An arginine with a long, positively charged side chain flanks a largely hydrophobic site on the target, a polymer-forming cytoskeletal protein. All structures and binding effects described here were computed from modelled interfaces, not measured.

Target sequence: MKPKTINVTLLATGLVVQGDLILDHGMSAFALVSGSIISTAGLLHIGQGGMIKGKVQGEIVRIDGVVEGDVHAREMLEINGVVKGNVYYCGTIRLGPHAALNGQLKRVPRELTIEAPTAGAPLTDDTNTTALPTS

Starting minibinder, 76 residues: SYYNLSPAAKRAIRALVRAADAGEPLELDIHRETEDRVAVEVIFADGSVERFPGLNDEDLKEVFRAFQKGRKRAAQ

Modelled complex:
Amino acid sequence: MKPKTINVTLLATGLVVQGDLILDHGMSAFALVSGSIISTAGLLHIGQGGMIKGKVQGEIVRIDGVVEGDVHAREMLEINGVVKGNVYYCGTIRLGPHAALNGQLKRVPRELTIEAPTAGAPLTDDTNTTALPTS
Amino acid sequence: SYYNLSPAAKRAIRALVRAADAGEPLELDIHRETEDRVAVEVIFADGSVERFPGLNDEDLKEVFRAFQKGRKRAAQ
């Protein structure tokens, strides 16, 4: 039996990113990101002091910092910090005792494949995928 | 409306209102049971857990609204 290797990208305090981040493993972000973060595997962690101005999308998402945008979590979402936007979920949600969510919880069917959004384009699917009109 | 909520959702809302009135912060876990049903678990400050199963979308919407209302009072 082989131990599982866990890769995690760390965005340290003081980093500022303008643009989208797309990765296939876990992340802990304590930085300011103006753009979307999309992870296809692992834990996507927005750390305390981190600020994301854009969409956060992952399989397992933990938010200890601030997200100004929508959050998409397929398997698990934990909110201990602030989300200013809607939450789209398939699996489990945990709202911590200090969590603040300014938005709605919207259930997404598990059978759908949620395509990772690319920079500058709304994601549109032919089923229950959220269409993001420009507003 | 409240009259259309399942008994479990009504019990959940009453628990959340009582905790908010007491100034007690809560943890709220939402677990998908089926494609259109969830269970809500309320974790109280003393570590005890109360489970409210079989909630549909309308049930969850109203339970979540009660949770948010309690959070607004605690945040002020």

The binder's first strand paired with the target through backbone hydrogen bonds, from Leu28 to target Leu95 and from Ile30 to target Ile93. Its second helix covered neighboring target leucines and formed a salt bridge with the flanking arginine, Arg107.

The first design combined L26F, I30L and R32N. Binder Leu26 had grazed target residues 95–97, Ile30 had rested on Ile93, and Arg32 had bonded to the Cys90 and Val108 backbones. Compared with the starting sequence, the edits produced looser predicted binding. Phe26 grazed only Pro97, Leu30 kept the pairing, and Asn32 exchanged the Val108 bond for one to Arg107. No single edit could be blamed.

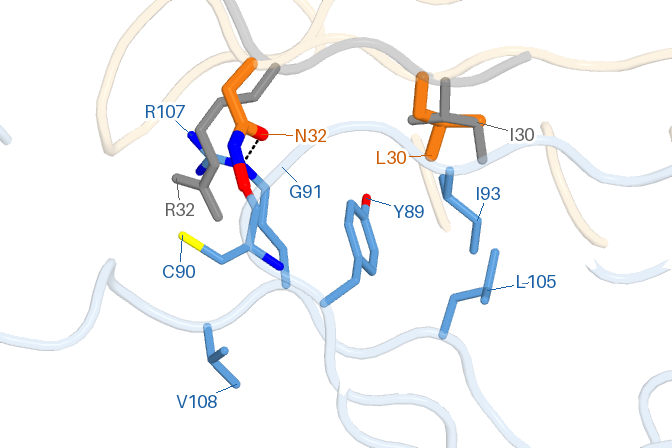
R32N and I30L near target Cys90, Ile93 and Arg107, with old side chains gray, new ones orange and target residues blue. In every panel, a dashed line is a polar contact in that particular model; the text counts only contacts that most of the models share.

L26V shortened the binder loop residue bordering target Leu95, Gly96 and Pro97. Predicted binding was stronger, and this design became the parent sequence. Val26 only brushed Gly96 and Pro97, so the contacts did not explain the gain.

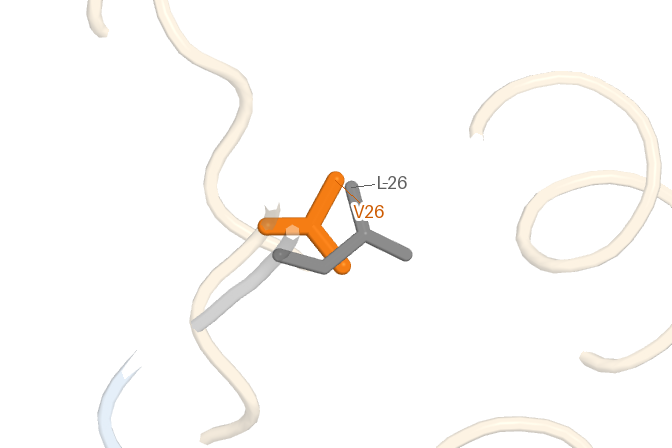
L26V in the binder loop.

L28Y, L60M and Q68R changed binder residues that had respectively paired with target Leu95, grazed Tyr89 and bonded to the Leu101 backbone. This binder was predicted to underperform the parent sequence by far and could not be placed reliably. Tyrosine may have crowded the paired strands, but its effect was not isolated.

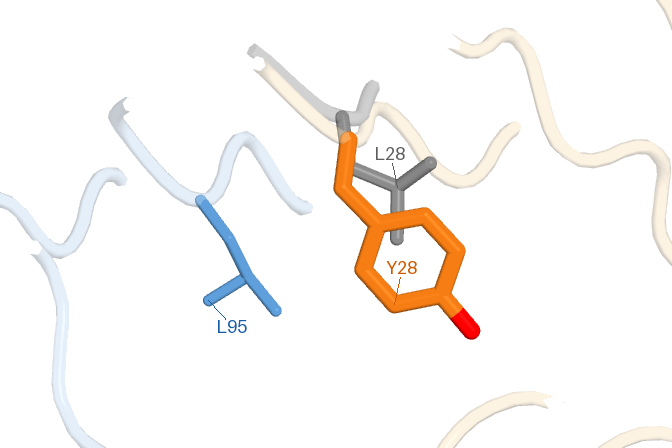
L28Y beside target Leu95.

V26T put a hydroxyl in place of a methyl where the binder skimmed target Gly96 and Pro97. Relative to the parent sequence, it was expected to bind worse. Thr26 made the same faint contacts, leaving the cause unclear.

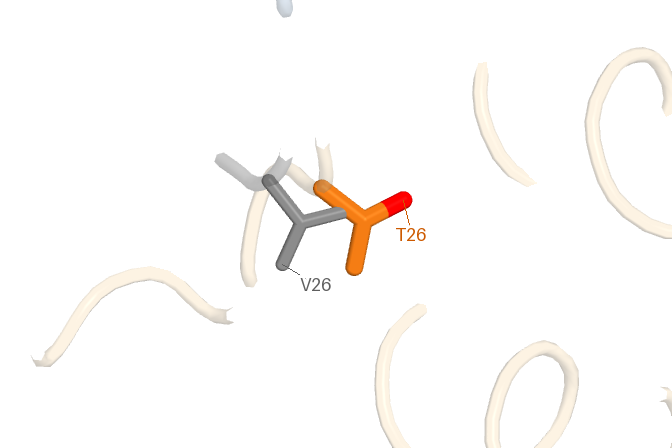
V26T in the binder loop.

I30F enlarged the binder side chain lying against target Ile93. The variant was predicted to lose much of its affinity, and no dependable binding arrangement emerged. The rigid ring probably fitted poorly in the space that isoleucine had filled.

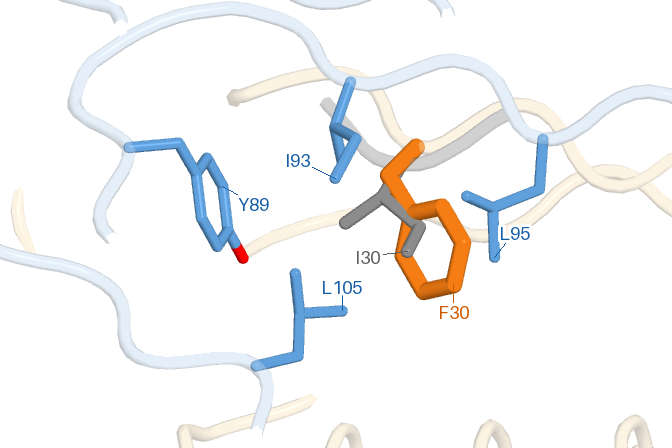
I30F among target Tyr89, Ile93, Leu95 and Leu105.

R71N replaced a binder helix arginine that had lain along target Pro97, His98 and Ala99, bonding to their backbones. The computed effect was favorable, and the edit was kept. Asn71 retained only the Pro97 bond. A shorter side chain may have reached this loop with less loss of flexibility.

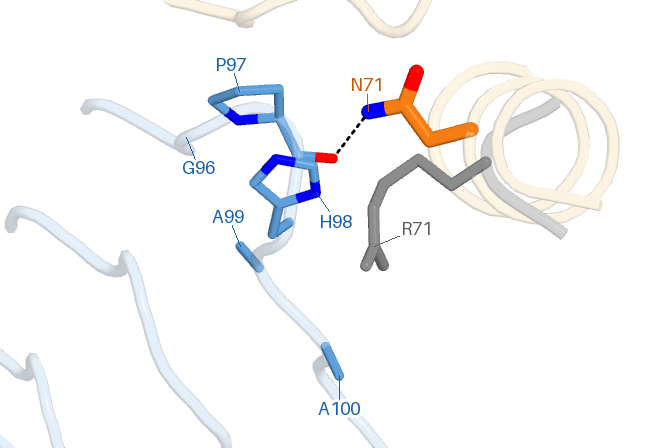
R71N beside target Pro97, His98 and Ala99.

D57Y removed the binder carboxylate that had formed a salt bridge with target Arg107. It produced far looser predicted binding than the parent sequence, and the binder's position became uncertain. Lost charge pairing, added bulk or both may have been responsible.

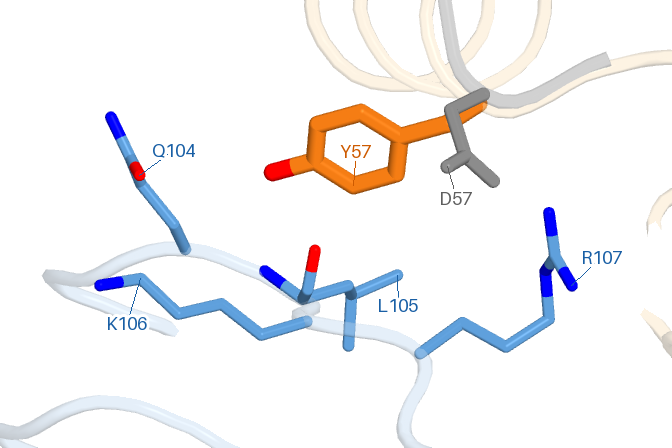
D57Y laid onto the parent's pose, near target Leu105 and Arg107.

R32P replaced the binder arginine that had bonded to the target Cys90 and Val108 backbones while lying close to Arg107. Predicted binding was far stronger, and the edit joined the parent sequence. Pro32 nestled against Gly91 and Arg107, and the backbones of binder Thr34 and Arg37 gained bonds to Arg107. Relief of charge repulsion and a stiffer backbone plausibly outweighed the loss of salt bridges from binder Asp29 and Asp57.

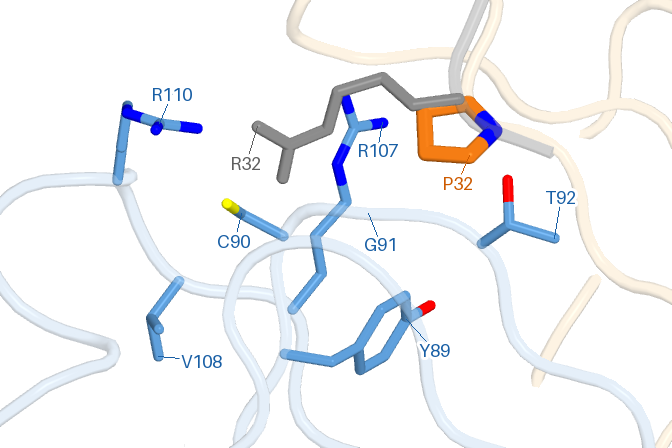
R32P near target Cys90, Gly91 and Arg107.

V26T was applied to this parent sequence, whose valine still skimmed target Gly96 and Pro97. The design matched its parent in predicted binding and was not retained. Contacts were again unchanged, suggesting that threonine's earlier cost depended on the surrounding sequence.

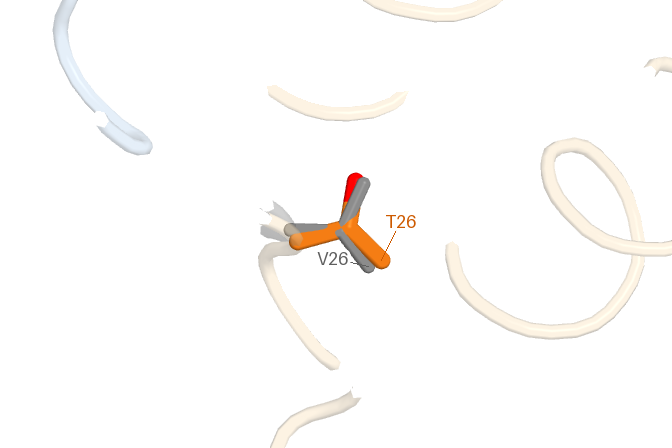
V26T in the binder loop.

V26M, E27F and F67S came next. Binder Val26 and Glu27 had adjoined target Gly96 and Pro97, while Phe67 had covered Leu95. The design was expected to bind worse than the parent sequence. Met26 brushed Leu95 and Phe27 reached Arg94, but Ser67 made no lasting contact and binder Asn71 lost its Pro97 bond. Reduced hydrophobic cover from the helix was one possible cause.

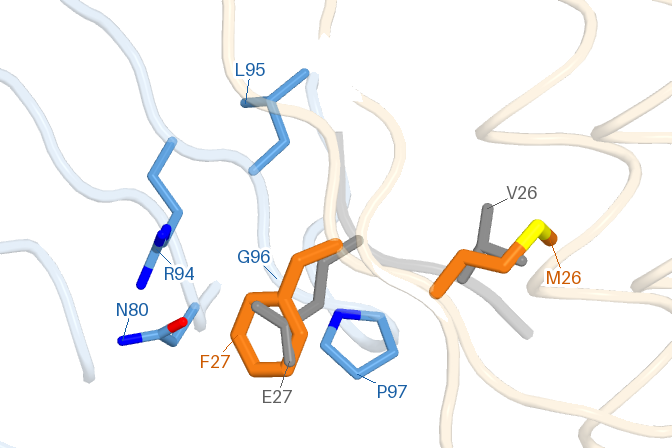
E27F and V26M near target Arg94, Leu95 and Pro97.

E35P altered a binder loop residue in marginal contact with target Arg107. The variant was predicted to keep the parent's affinity and was set aside. The Pro35 backbone bonded to Arg107, apparently without net benefit.

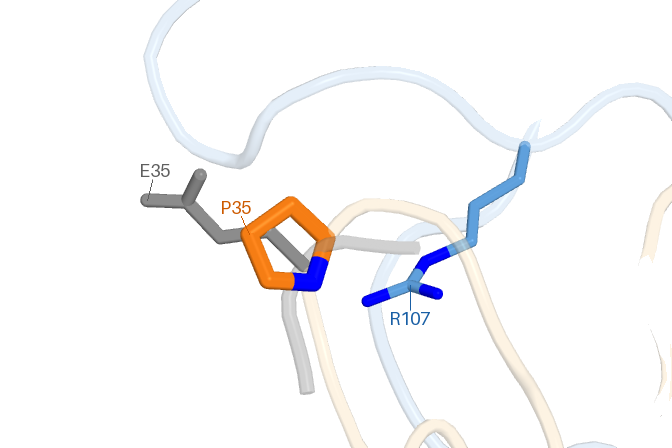
E35P beside target Arg107.

H31S trimmed a binder strand residue that had lightly touched target Thr92. The computed effect was unfavorable. Ser31 kept that touch and binder Asp29 regained its salt bridge with Arg94, but Pro32 no longer pressed against Arg107, suggesting a shift in how the strand sat.

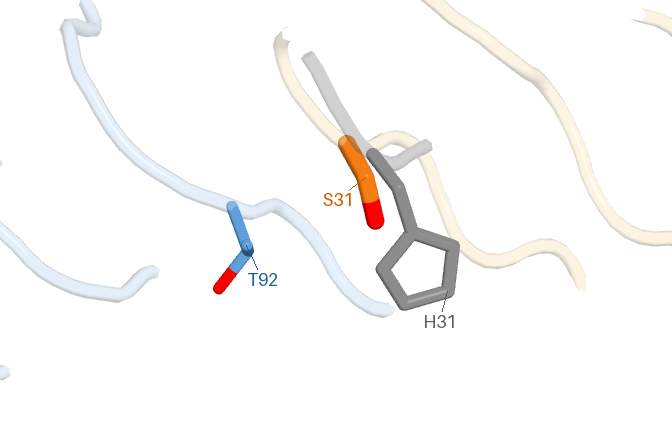
H31S beside target Thr92.

A22K, I30F and R51L were combined; of the original binder residues, only Ile30 had steadily engaged the target, at Ile93. The edits produced far looser predicted binding. Phe30 kept the pairing and also reached Leu95 and Leu105, while Lys22 and Leu51 stayed off the interface. Given the result for I30F alone, those added contacts probably reflected crowding.

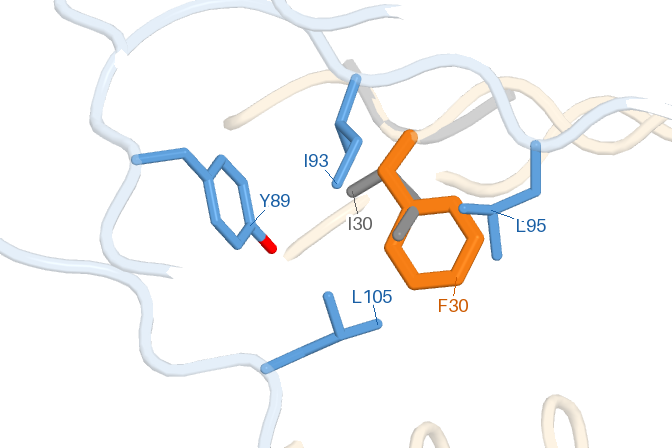
I30F among target Tyr89, Ile93, Leu95 and Leu105.

H31N substituted an amide for the binder imidazole that grazed target Thr92. Predicted binding was about the same, and histidine stayed. Asn31 also grazed Thr92, so this contact could not explain why asparagine fared better than serine.

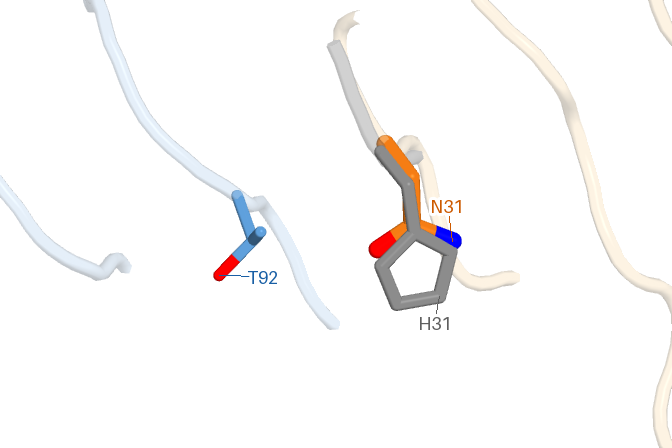
H31N beside target Thr92.

D29M, I30E and E35Q changed binder residues that had respectively rested on target Arg94, paired with Ile93 and brushed Arg107. This binder was predicted to fall far short of the parent sequence. Glu30 bonded to Tyr89 and formed a salt bridge with Arg107, which lost its packing with binder Pro32. Burying a charge beside Ile93 likely cost more than these bonds repaid, although the other edits may have contributed.

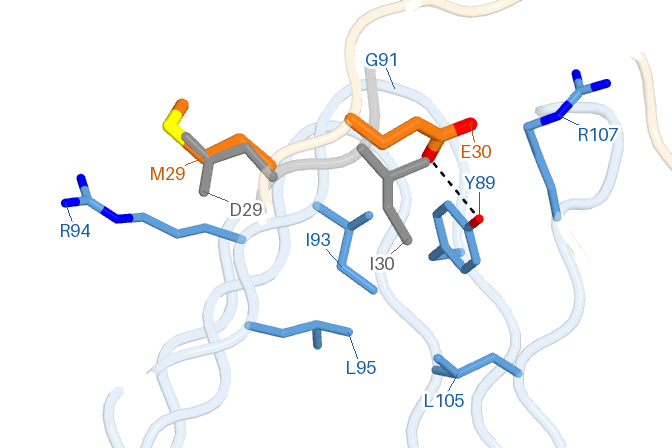
I30E and D29M near target Tyr89, Ile93, Arg94 and Arg107.

V26T, D29I and F64V followed. Binder Val26 had skimmed target Gly96 and Pro97, Asp29 had leaned on Arg94, and Phe64 had spanned Leu95, Leu101 and Leu105. The design was expected to bind better and became the parent sequence. Thr26 and Ile29 kept their predecessors' contacts, while Val64 retained only Leu95. Isoleucine's preference for strands may have helped, but no edit could be credited individually.

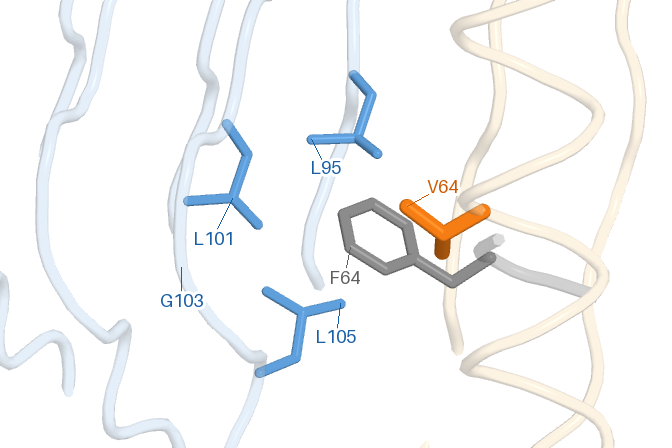
F64V near target Leu95, Leu101 and Leu105.

D36E, R37T and F67I were made together. Binder Asp36 had grazed target Arg107, the Arg37 backbone had bonded to it, and Phe67 had covered Leu95. Predicted affinity stayed about level, and the parent sequence was retained. Both Arg107 contacts persisted, consistent with a backbone bond needing no particular side chain. Ile67 lost contact with Leu95 at no evident net cost.

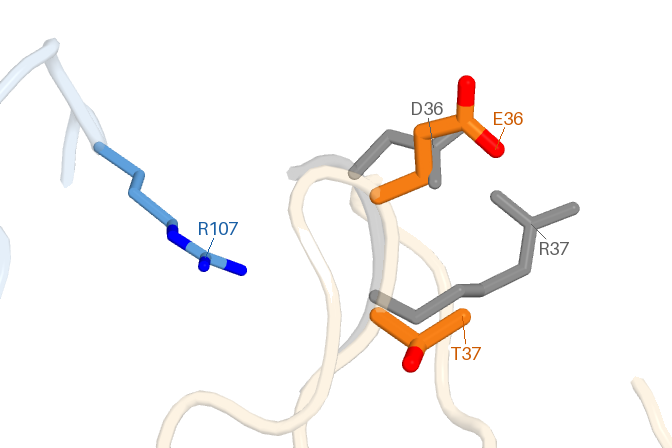
R37T and D36E beside target Arg107.

I29M, V38F and L60V altered binder Ile29, which lay on target Arg94, and Val38 and Leu60, which both grazed Tyr89. The computed effect was unfavorable. Met29 stayed on Arg94, Phe38 pressed against Tyr89 and Arg107, and Val60 lost target contact. Binder His31 gained a bond to Thr92, but Arg37 lost its bond to Arg107, possibly disturbed by the new ring.

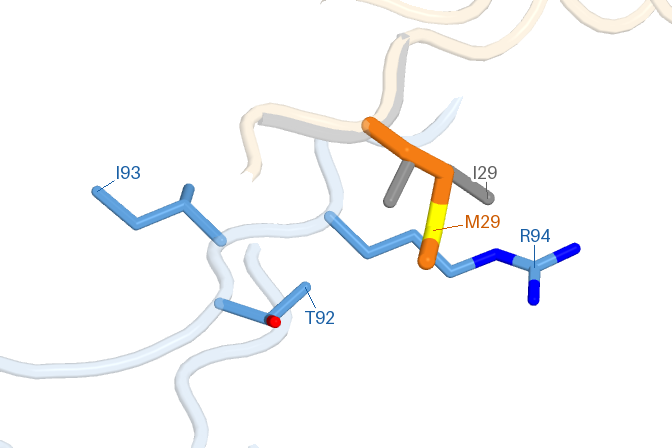
I29M near target Thr92, Ile93 and Arg94.

The best design overall carried L26T, D29I, R32P, F64V and R71N. Its interface was modelled with confidence, and it was predicted to bind far better than the start.

Final sequence: SYYNLSPAAKRAIRALVRAADAGEPTELIIHPETEDRVAVEVIFADGSVERFPGLNDEDLKEVVRAFQKGNKRAAQ

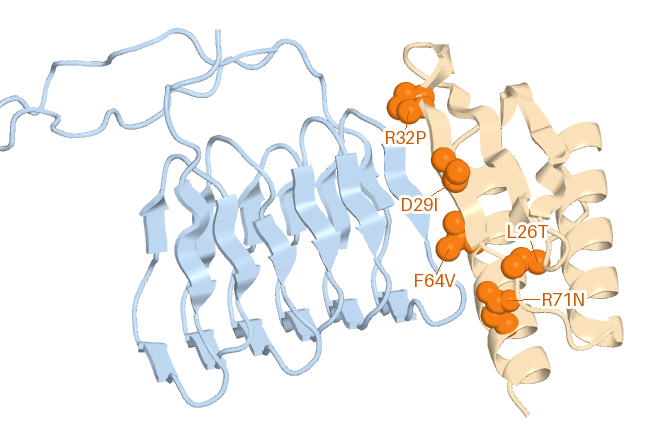
The final complex, with the target pale blue, the binder pale orange and side chains that differ from the start as orange spheres.

The predictions favored a binder strand paired with target Ile93 and Leu95, carrying aliphatic side chains, leucine at 28 and isoleucine at 30. Near target Arg107, they favored proline at binder position 32 and backbone hydrogen bonds from 34 and 37. On the binder helix, the preferred design set hydrophobic residues at 64 and 67 against Leu95, and neutral amides at 68 and 71 against the Leu101 and Pro97 backbones. The predictions argued against phenylalanine at 30, serine at 31, arginine at 32, tyrosine at 57 and, less certainly, a charge at 30 or a bulky ring at 28. Side chains that fitted the available space appeared to matter more than additional contacts.